Side-chain recognition between a nanobody and a DUF5634 family protein

A surface that mixes charged, polar and hydrophobic groups poses a problem of balance: a binder must cover the hydrophobic parts while compensating any polar group that it separates from water. This site, on a DUF5634 family protein from Bacillaceae, spread such a mixture across helices and strands and was rich in acidic residues. The binder was a nanobody, altered by one script-chosen substitution per round. All structures and effects on binding described here came from computational prediction, and none from laboratory measurement.

Target sequence: MEYGTREEIMNTLQQSFHSLMDTYKLEDIGLFEEQGPNGEYYIGYTINQNGGTYMLHQTYKTNHEGQFGLINKEWTIETDEPNFDDKKGYGSIEEAFQQLH

Starting nanobody sequence: QWQLVESGGGLVQAGGSLRLSCTASGFTASESSMGWYRQTAGNEREWVAFIYLFGGINYADSVKGRFTISRDNAKNTVYLQMNSLKPEDTAVYYCAAFPPQRSGRRVWYLYWGQGTPVTVSS

Predicted complex (target, then binder):
Amino acid sequence: MEYGTREEIMNTLQQSFHSLMDTYKLEDIGLFEEQGPNGEYYIGYTINQNGGTYMLHQTYKTNHEGQFGLINKEWTIETDEPNFDDKKGYGSIEEAFQQLH
Amino acid sequence: QWQLVESGGGLVQAGGSLRLSCTASGFTASESSMGWYRQTAGNEREWVAFIYLFGGINYADSVKGRFTISRDNAKNTVYLQMNSLKPEDTAVYYCAAFPPQRSGRRVWYLYWGQGTPVTVSS
């Protein structure tokens, strides 16, 4: 099933916290959500490492009933640094994390 | 404002049992994912057990069949019942929680308790 409530999606992401922290030796992990244009939502992880903050996220859209579904499986890397261009088109969260190391 | 307070740690002989408690303040445990990690000196925190918002429960392989996580909503408390304890279970046990991700923020992080030490002697 590609659609779920916001809470279901957030809960699914949380179930990976332990594996991500262990695999990538993260200092901190959490969730990220930002509303985009045209009914899009950017949802994923926020991580802290070596003084930097990174958001790794996918793009969702809501249907008529307000449920969220992925528009594709690509991951984007975003940072809080001004003038940093988002890095898009990663086919998996592993590929996105590899760009940070 | 938000706090997690662990209790129930101590010294126990191998084969014994302990029950750890984690009481939440400032948020509702039944609306949160909550669970336990543990840490030995010089090592990173190791995941132990978690109970998720929709009732899902996961355990680390090393504790399956010996440890049980549960939640008492009336007391706003999560428990870890630890049976058949082994010396390798010796660690500081930390409660962790992920409270509801309400609108109006972009970012939410895990919250951690202060830890409760457990020592299992042979």

Residues are numbered sequentially along each chain, rather than by an antibody scheme. Each variant was compared with the working design, the best found up to that point, which at first was the starting nanobody.

1. Tryptophan 108, in the binder's third antigen-binding loop (CDR3), was changed to leucine. It had rested against target Met10, Leu31 and Glu33, with a main-chain hydrogen bond to Leu31. Predicted binding was far weaker, and the substitution was discarded. The variant could not be placed reliably on the target, so its contacts offered no explanation.

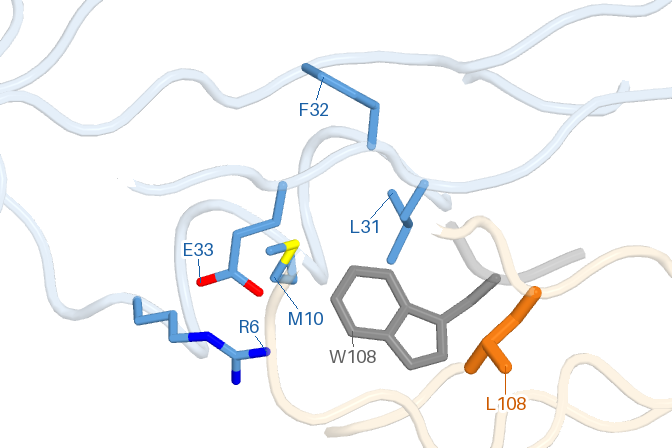
Tryptophan 108 to leucine, with the old side chain in gray, the new one in orange, and target Arg6, Met10, Leu31, Phe32 and Glu33 in blue. Dashes in these pictures mark polar contacts in a single prediction; some don't hold up in repeat predictions, and the text doesn't count them.

2. In the binder's CDR2 loop, phenylalanine 54 was changed to serine. Its ring had lain against target Glu7, Glu8 and Asn11. The result was much weaker predicted binding, and Phe54 stayed. No dependable complex emerged, but serine was probably too small to cover the same stretch of helix.

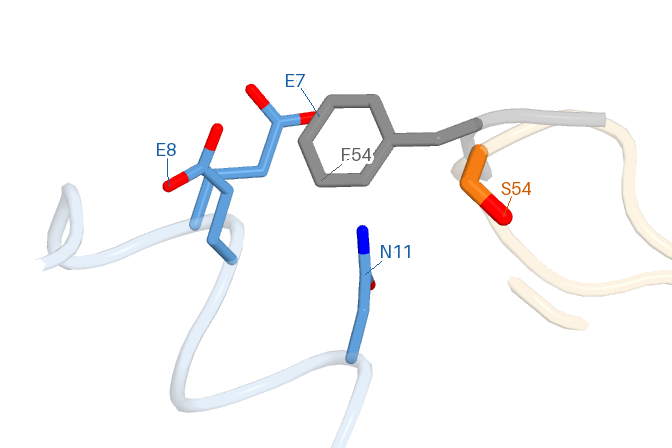
Phenylalanine 54 to serine, beside target Glu7, Glu8 and Asn11.

3. The substitution of glutamine 101 to valine altered a CDR3 residue that had touched target Leu31, hydrogen-bonded to Gln14 and made a backbone hydrogen bond with Arg6. Predicted binding weakened sharply, so glutamine was retained. The variant's position was uncertain; a short, branched side chain may have lacked the reach and polarity needed here.

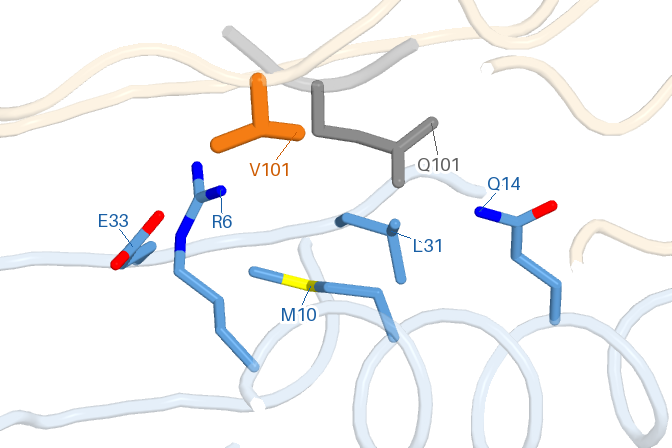
Glutamine 101 to valine, among target Arg6, Met10, Gln14, Leu31 and Glu33.

4. Binder tyrosine 109, also in CDR3, was changed to glutamate. It had packed against target Asp28, Ile29, Thr46 and Asn48 and hydrogen-bonded to Thr46 and Asn48. With far weaker predicted binding, the variant was set aside. It had no trustworthy bound structure. Losing the ring and bringing a negative charge near Asp28 were both plausible causes.

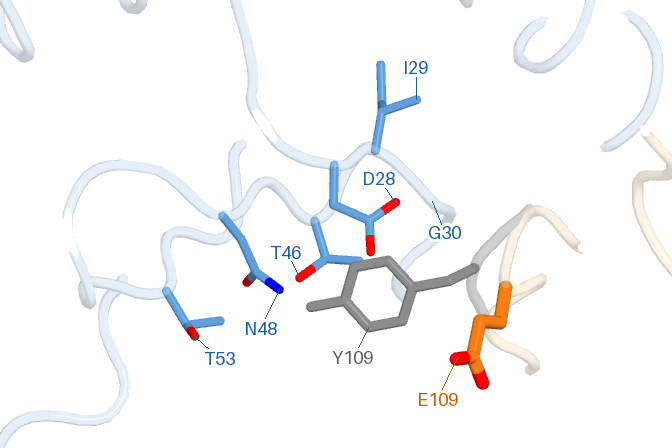
Tyrosine 109 to glutamate, overlaid on the working design's pose near target Asp28, Ile29, Thr46 and Asn48.

5. Arginine 106 of CDR3 was changed to valine. The arginine had formed salt bridges with target Glu34 and Glu78, leaned on Phe32 and paired its main chain with that of Glu33. Predicted binding became much weaker, leaving the working design unchanged. Although the new contacts could not be assigned, the likely cost was the positive charge that had complemented the glutamates.

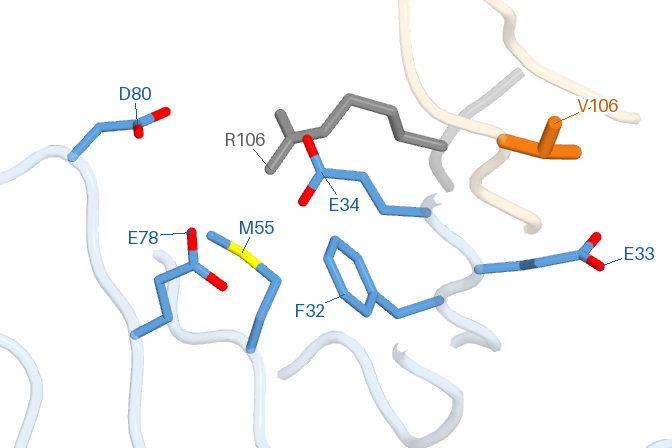
Arginine 106 to valine, with target Phe32, Glu33, Glu34 and Glu78.

6. The same binder residue, arginine 106, was changed to methionine, placing a long, neutral chain where arginine had met target Phe32, Glu34 and Glu78. Again predicted binding was far weaker, and Arg106 remained. This complex was also poorly defined. Since methionine restored much of the length that valine lacked, the two rounds together suggested that charge mattered.

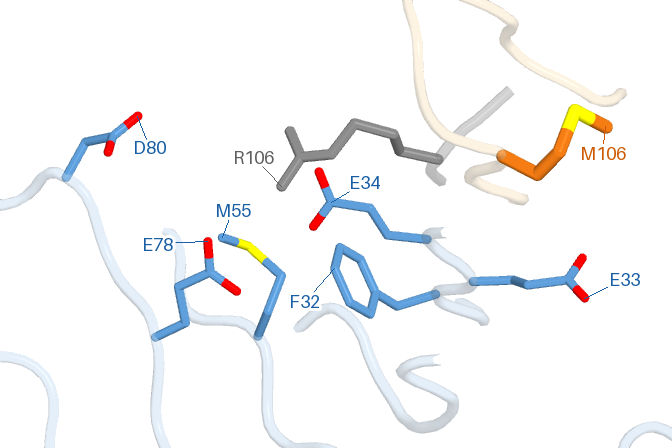
Arginine 106 to methionine, with target Phe32, Glu33, Glu34 and Glu78.

7. Phenylalanine 98 in CDR3 was changed to tyrosine, adding a hydroxyl to a ring that had sat against target Gln14, Phe17, Gly30 and Leu31. The addition made predicted binding much weaker and was not kept. No reliable arrangement of the partners was found. The hydroxyl may have crowded this largely nonpolar patch or been buried without a hydrogen-bond partner.

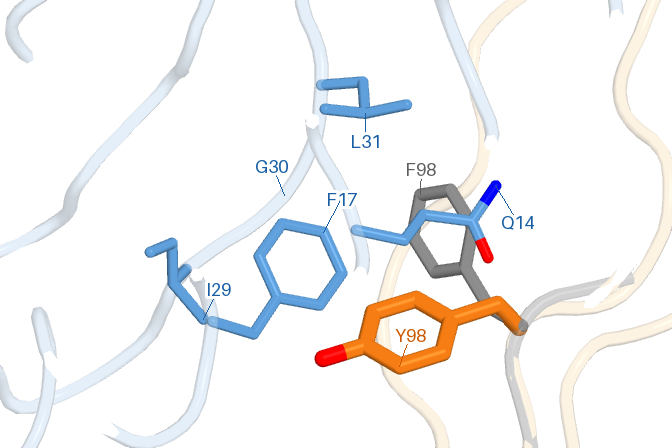
Phenylalanine 98 to tyrosine, overlaid on the working design's pose near target Gln14, Phe17, Gly30 and Leu31.

8. Binder tryptophan 108, which had covered target Met10, Leu31 and Glu33, was changed to glutamine. Predicted binding was stronger, and this variant became the working design. Gln108 kept only the main-chain hydrogen bond with Leu31. Elsewhere, binder Leu53 gained contact with target Asn11, while binder Phe54 and Phe98 lost touch with target Glu7 and Gly30, respectively, and binder Gln101 lost its hydrogen bond to target Gln14. These changes, mostly losses, did not explain the gain.

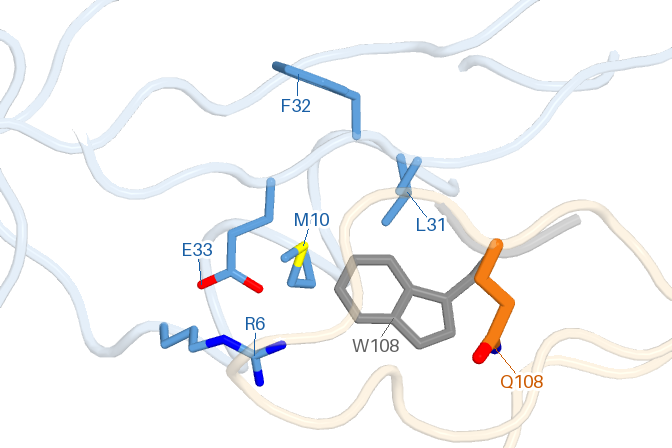
Tryptophan 108 to glutamine, beside target Arg6, Met10, Leu31 and Glu33.

9. With Gln108 in place, binder tyrosine 109 was changed to asparagine. The tyrosine had touched target Asp28, Ile29, Thr46, Ile47 and Asn48, with hydrogen bonds to Thr46 and Asn48. Far weaker predicted binding followed, and the variant was dropped. Asn109 hydrogen-bonded to Asp28 and Asn48 and touched Asp28, Ile29 and Gly30, but no longer reached Thr46 or Ile47. Binder Leu53 also lost its contact with target Asn11, and binder Gln101 its hydrogen bond with target Arg6. Polar contacts apparently could not replace the ring's broad surface.

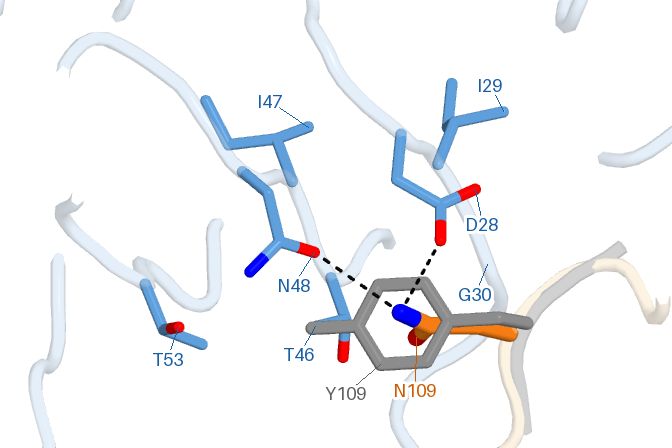
Tyrosine 109 to asparagine, among target Asp28, Ile29, Gly30, Thr46, Ile47 and Asn48.

10. Binder phenylalanine 98, then in contact with target Gln14, Phe17 and Leu31, was changed to leucine. Predicted binding proved much weaker, so Phe98 was kept. The variant had no well-defined bound position. That leucine and tyrosine both fared poorly suggested a patch selective for the size and shape of an unsubstituted phenyl ring.

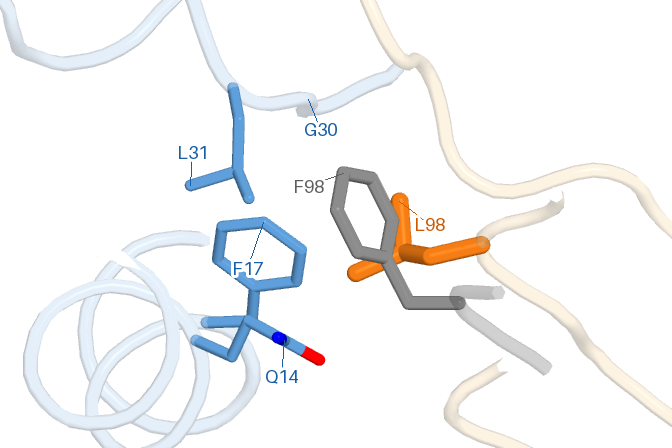
Phenylalanine 98 to leucine, with target Gln14, Phe17, Gly30 and Leu31.

11. Changing binder tyrosine 109 to phenylalanine removed the hydroxyl from a residue that had hydrogen-bonded to target Thr46 and Asn48 and also touched Asp28, Ile29 and Ile47. Predicted binding was far stronger, and Phe109 joined Gln108 in the working design. The ring kept all its packing partners without the hydrogen bonds, although binder Leu53 eased away from target Asn11. The hydroxyl may have cost more to strip of water than its bonds repaid. Together with the glutamate and asparagine results, this pointed to the ring as the useful part.

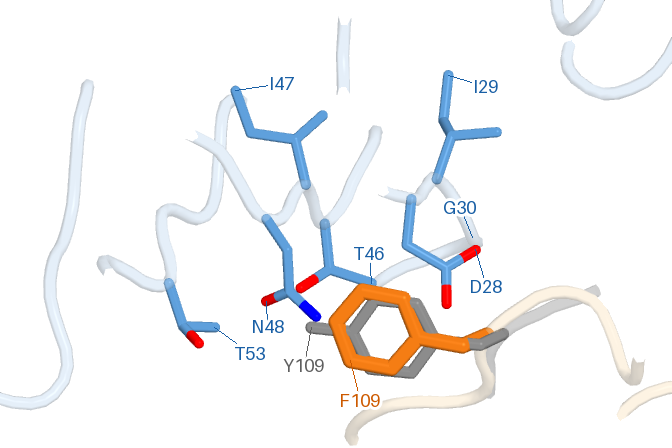
Tyrosine 109 to phenylalanine, among target Asp28, Ile29, Thr46, Ile47 and Asn48.

12. Binder glutamine 108, linked to target Leu31 only through the main chain, was changed back to tryptophan. The reversal gave weaker predicted binding, and glutamine stayed. Trp108 kept that link and regained its packing against target Met10, Leu31 and Glu33, while binder Gln101 lost a contact with Met10. The indole may have competed with Gln101 for that surface. In agreement with round 8, more contact at position 108 did not make a better design.

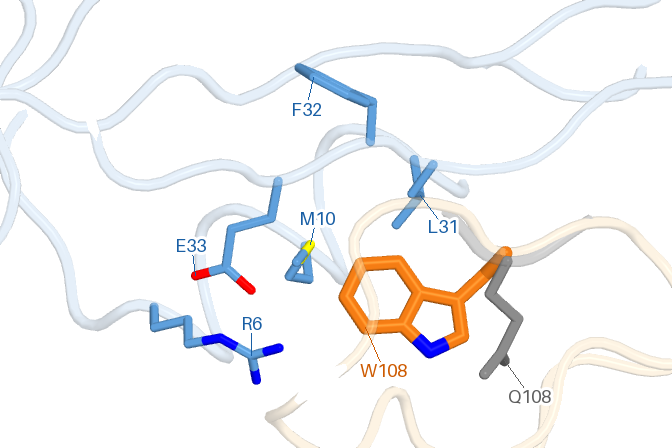
Glutamine 108 to tryptophan, beside target Arg6, Met10, Leu31 and Glu33.

13. In CDR2, leucine 53 was changed to glutamine. The leucine had only grazed target Asn11. Predicted binding was nevertheless much weaker, and the substitution was rejected. Gln53 hydrogen-bonded to target Gln14, and binder Glu44 gained a salt bridge with target Lys25. However, binder Tyr52 lost its packing and hydrogen bond with target His18, and binder Gln101 lost its bond with target Arg6. The new interactions may have come at the price of shifting the binder on the helices.

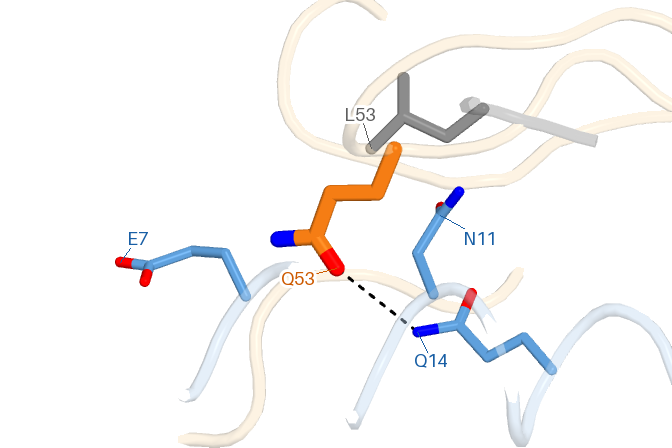
Leucine 53 to glutamine, near target Glu7, Asn11 and Gln14.

14. Leucine 110 of CDR3 was changed to methionine. It had rested on target Phe17 and Ile29, with a main-chain hydrogen bond to Ile29. Predicted binding was essentially unchanged, and the working design kept leucine. Met110 preserved the hydrogen bond and the Phe17 contact but not the packing against Ile29, suggesting some latitude in the shape of this hydrophobic side chain.

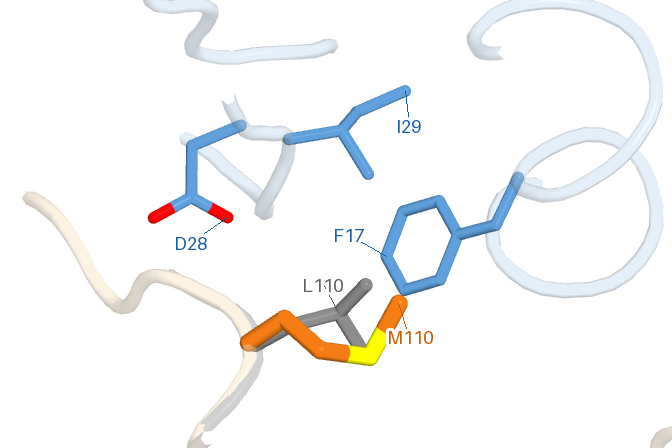
Leucine 110 to methionine, with target Phe17, Asp28 and Ile29.

15. Tyrosine 52 in CDR2 was changed to arginine. It had lain along target Gln14, Gln15 and His18 and hydrogen-bonded to the histidine. This substitution left predicted binding far weaker and was abandoned. The variant's interface was too uncertain to interpret, but a flexible, charged chain was probably a poor replacement for a flat ring against these largely neutral residues.

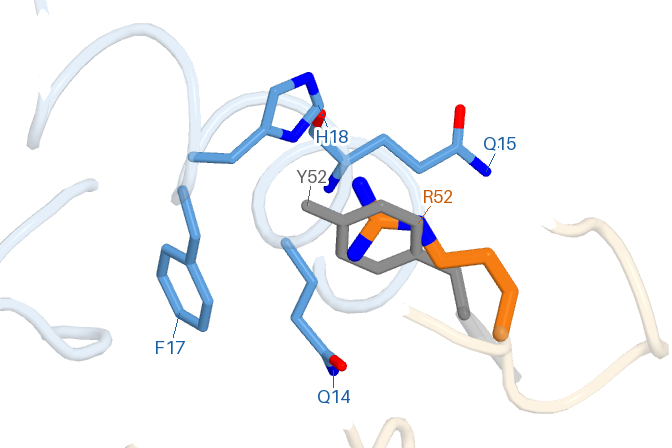
Tyrosine 52 to arginine, beside target Gln14, Gln15, Phe17 and His18.

16. Binder glutamine 108, with its main-chain hydrogen bond to target Leu31, was changed to leucine. As with leucine in round 1, predicted binding was much weaker, and Gln108 was retained. No convincing complex was obtained. Neither size nor hydrophobicity alone accounted for the result, since polar glutamine and bulky tryptophan both fared better, and the cause remained unresolved.

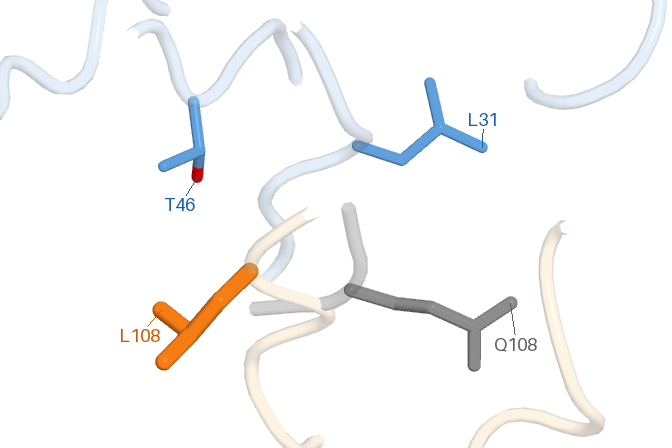
Glutamine 108 to leucine, near target Leu31 and Thr46.

The best design overall was that of round 11, combining tryptophan 108 to glutamine with tyrosine 109 to phenylalanine. Its predicted binding was far stronger than that of the starting nanobody, and its interface was modelled with confidence.

Final nanobody sequence: QWQLVESGGGLVQAGGSLRLSCTASGFTASESSMGWYRQTAGNEREWVAFIYLFGGINYADSVKGRFTISRDNAKNTVYLQMNSLKPEDTAVYYCAAFPPQRSGRRVQFLYWGQGTPVTVSS

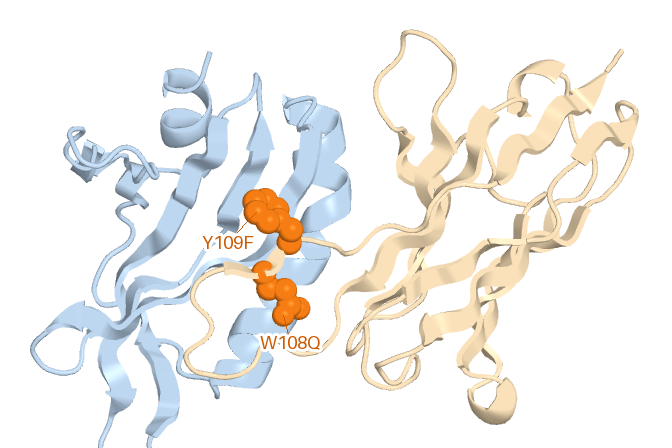
The whole final complex, with the target in pale blue, the binder in pale orange, and the substituted side chains Gln108 and Phe109 as orange spheres.

The predictions favored a binder whose CDR3 ran along a target strand, with main-chain hydrogen bonds joining binder positions 106, 108 and 110 to target Glu33, Leu31 and Ile29. Along this segment they preferred positively charged arginine at 106, facing target Glu34 and Glu78, and glutamine at 108. Position 109 was best served by a phenyl ring across target Asp28, Ile29 and Thr46 to Asn48, and position 110 by leucine or methionine against target Phe17. Elsewhere in CDR3, they favored phenylalanine at 98, against target Phe17 and Leu31, and glutamine at 101, reaching target Arg6 and Met10. On the helices, they favored keeping the binder's aromatic Tyr52 and Phe54, with Leu53 between them.

The changes to avoid, by the same predictions, were removing the charge at 106, giving up the ring at 52, 54, 98 or 109, and placing a ring hydroxyl at 98 or 109, as well as glutamine at 53, valine at 101 and leucine at 108. At this site, a well-fitted side chain appeared to count for more than additional hydrogen bonds or contacts.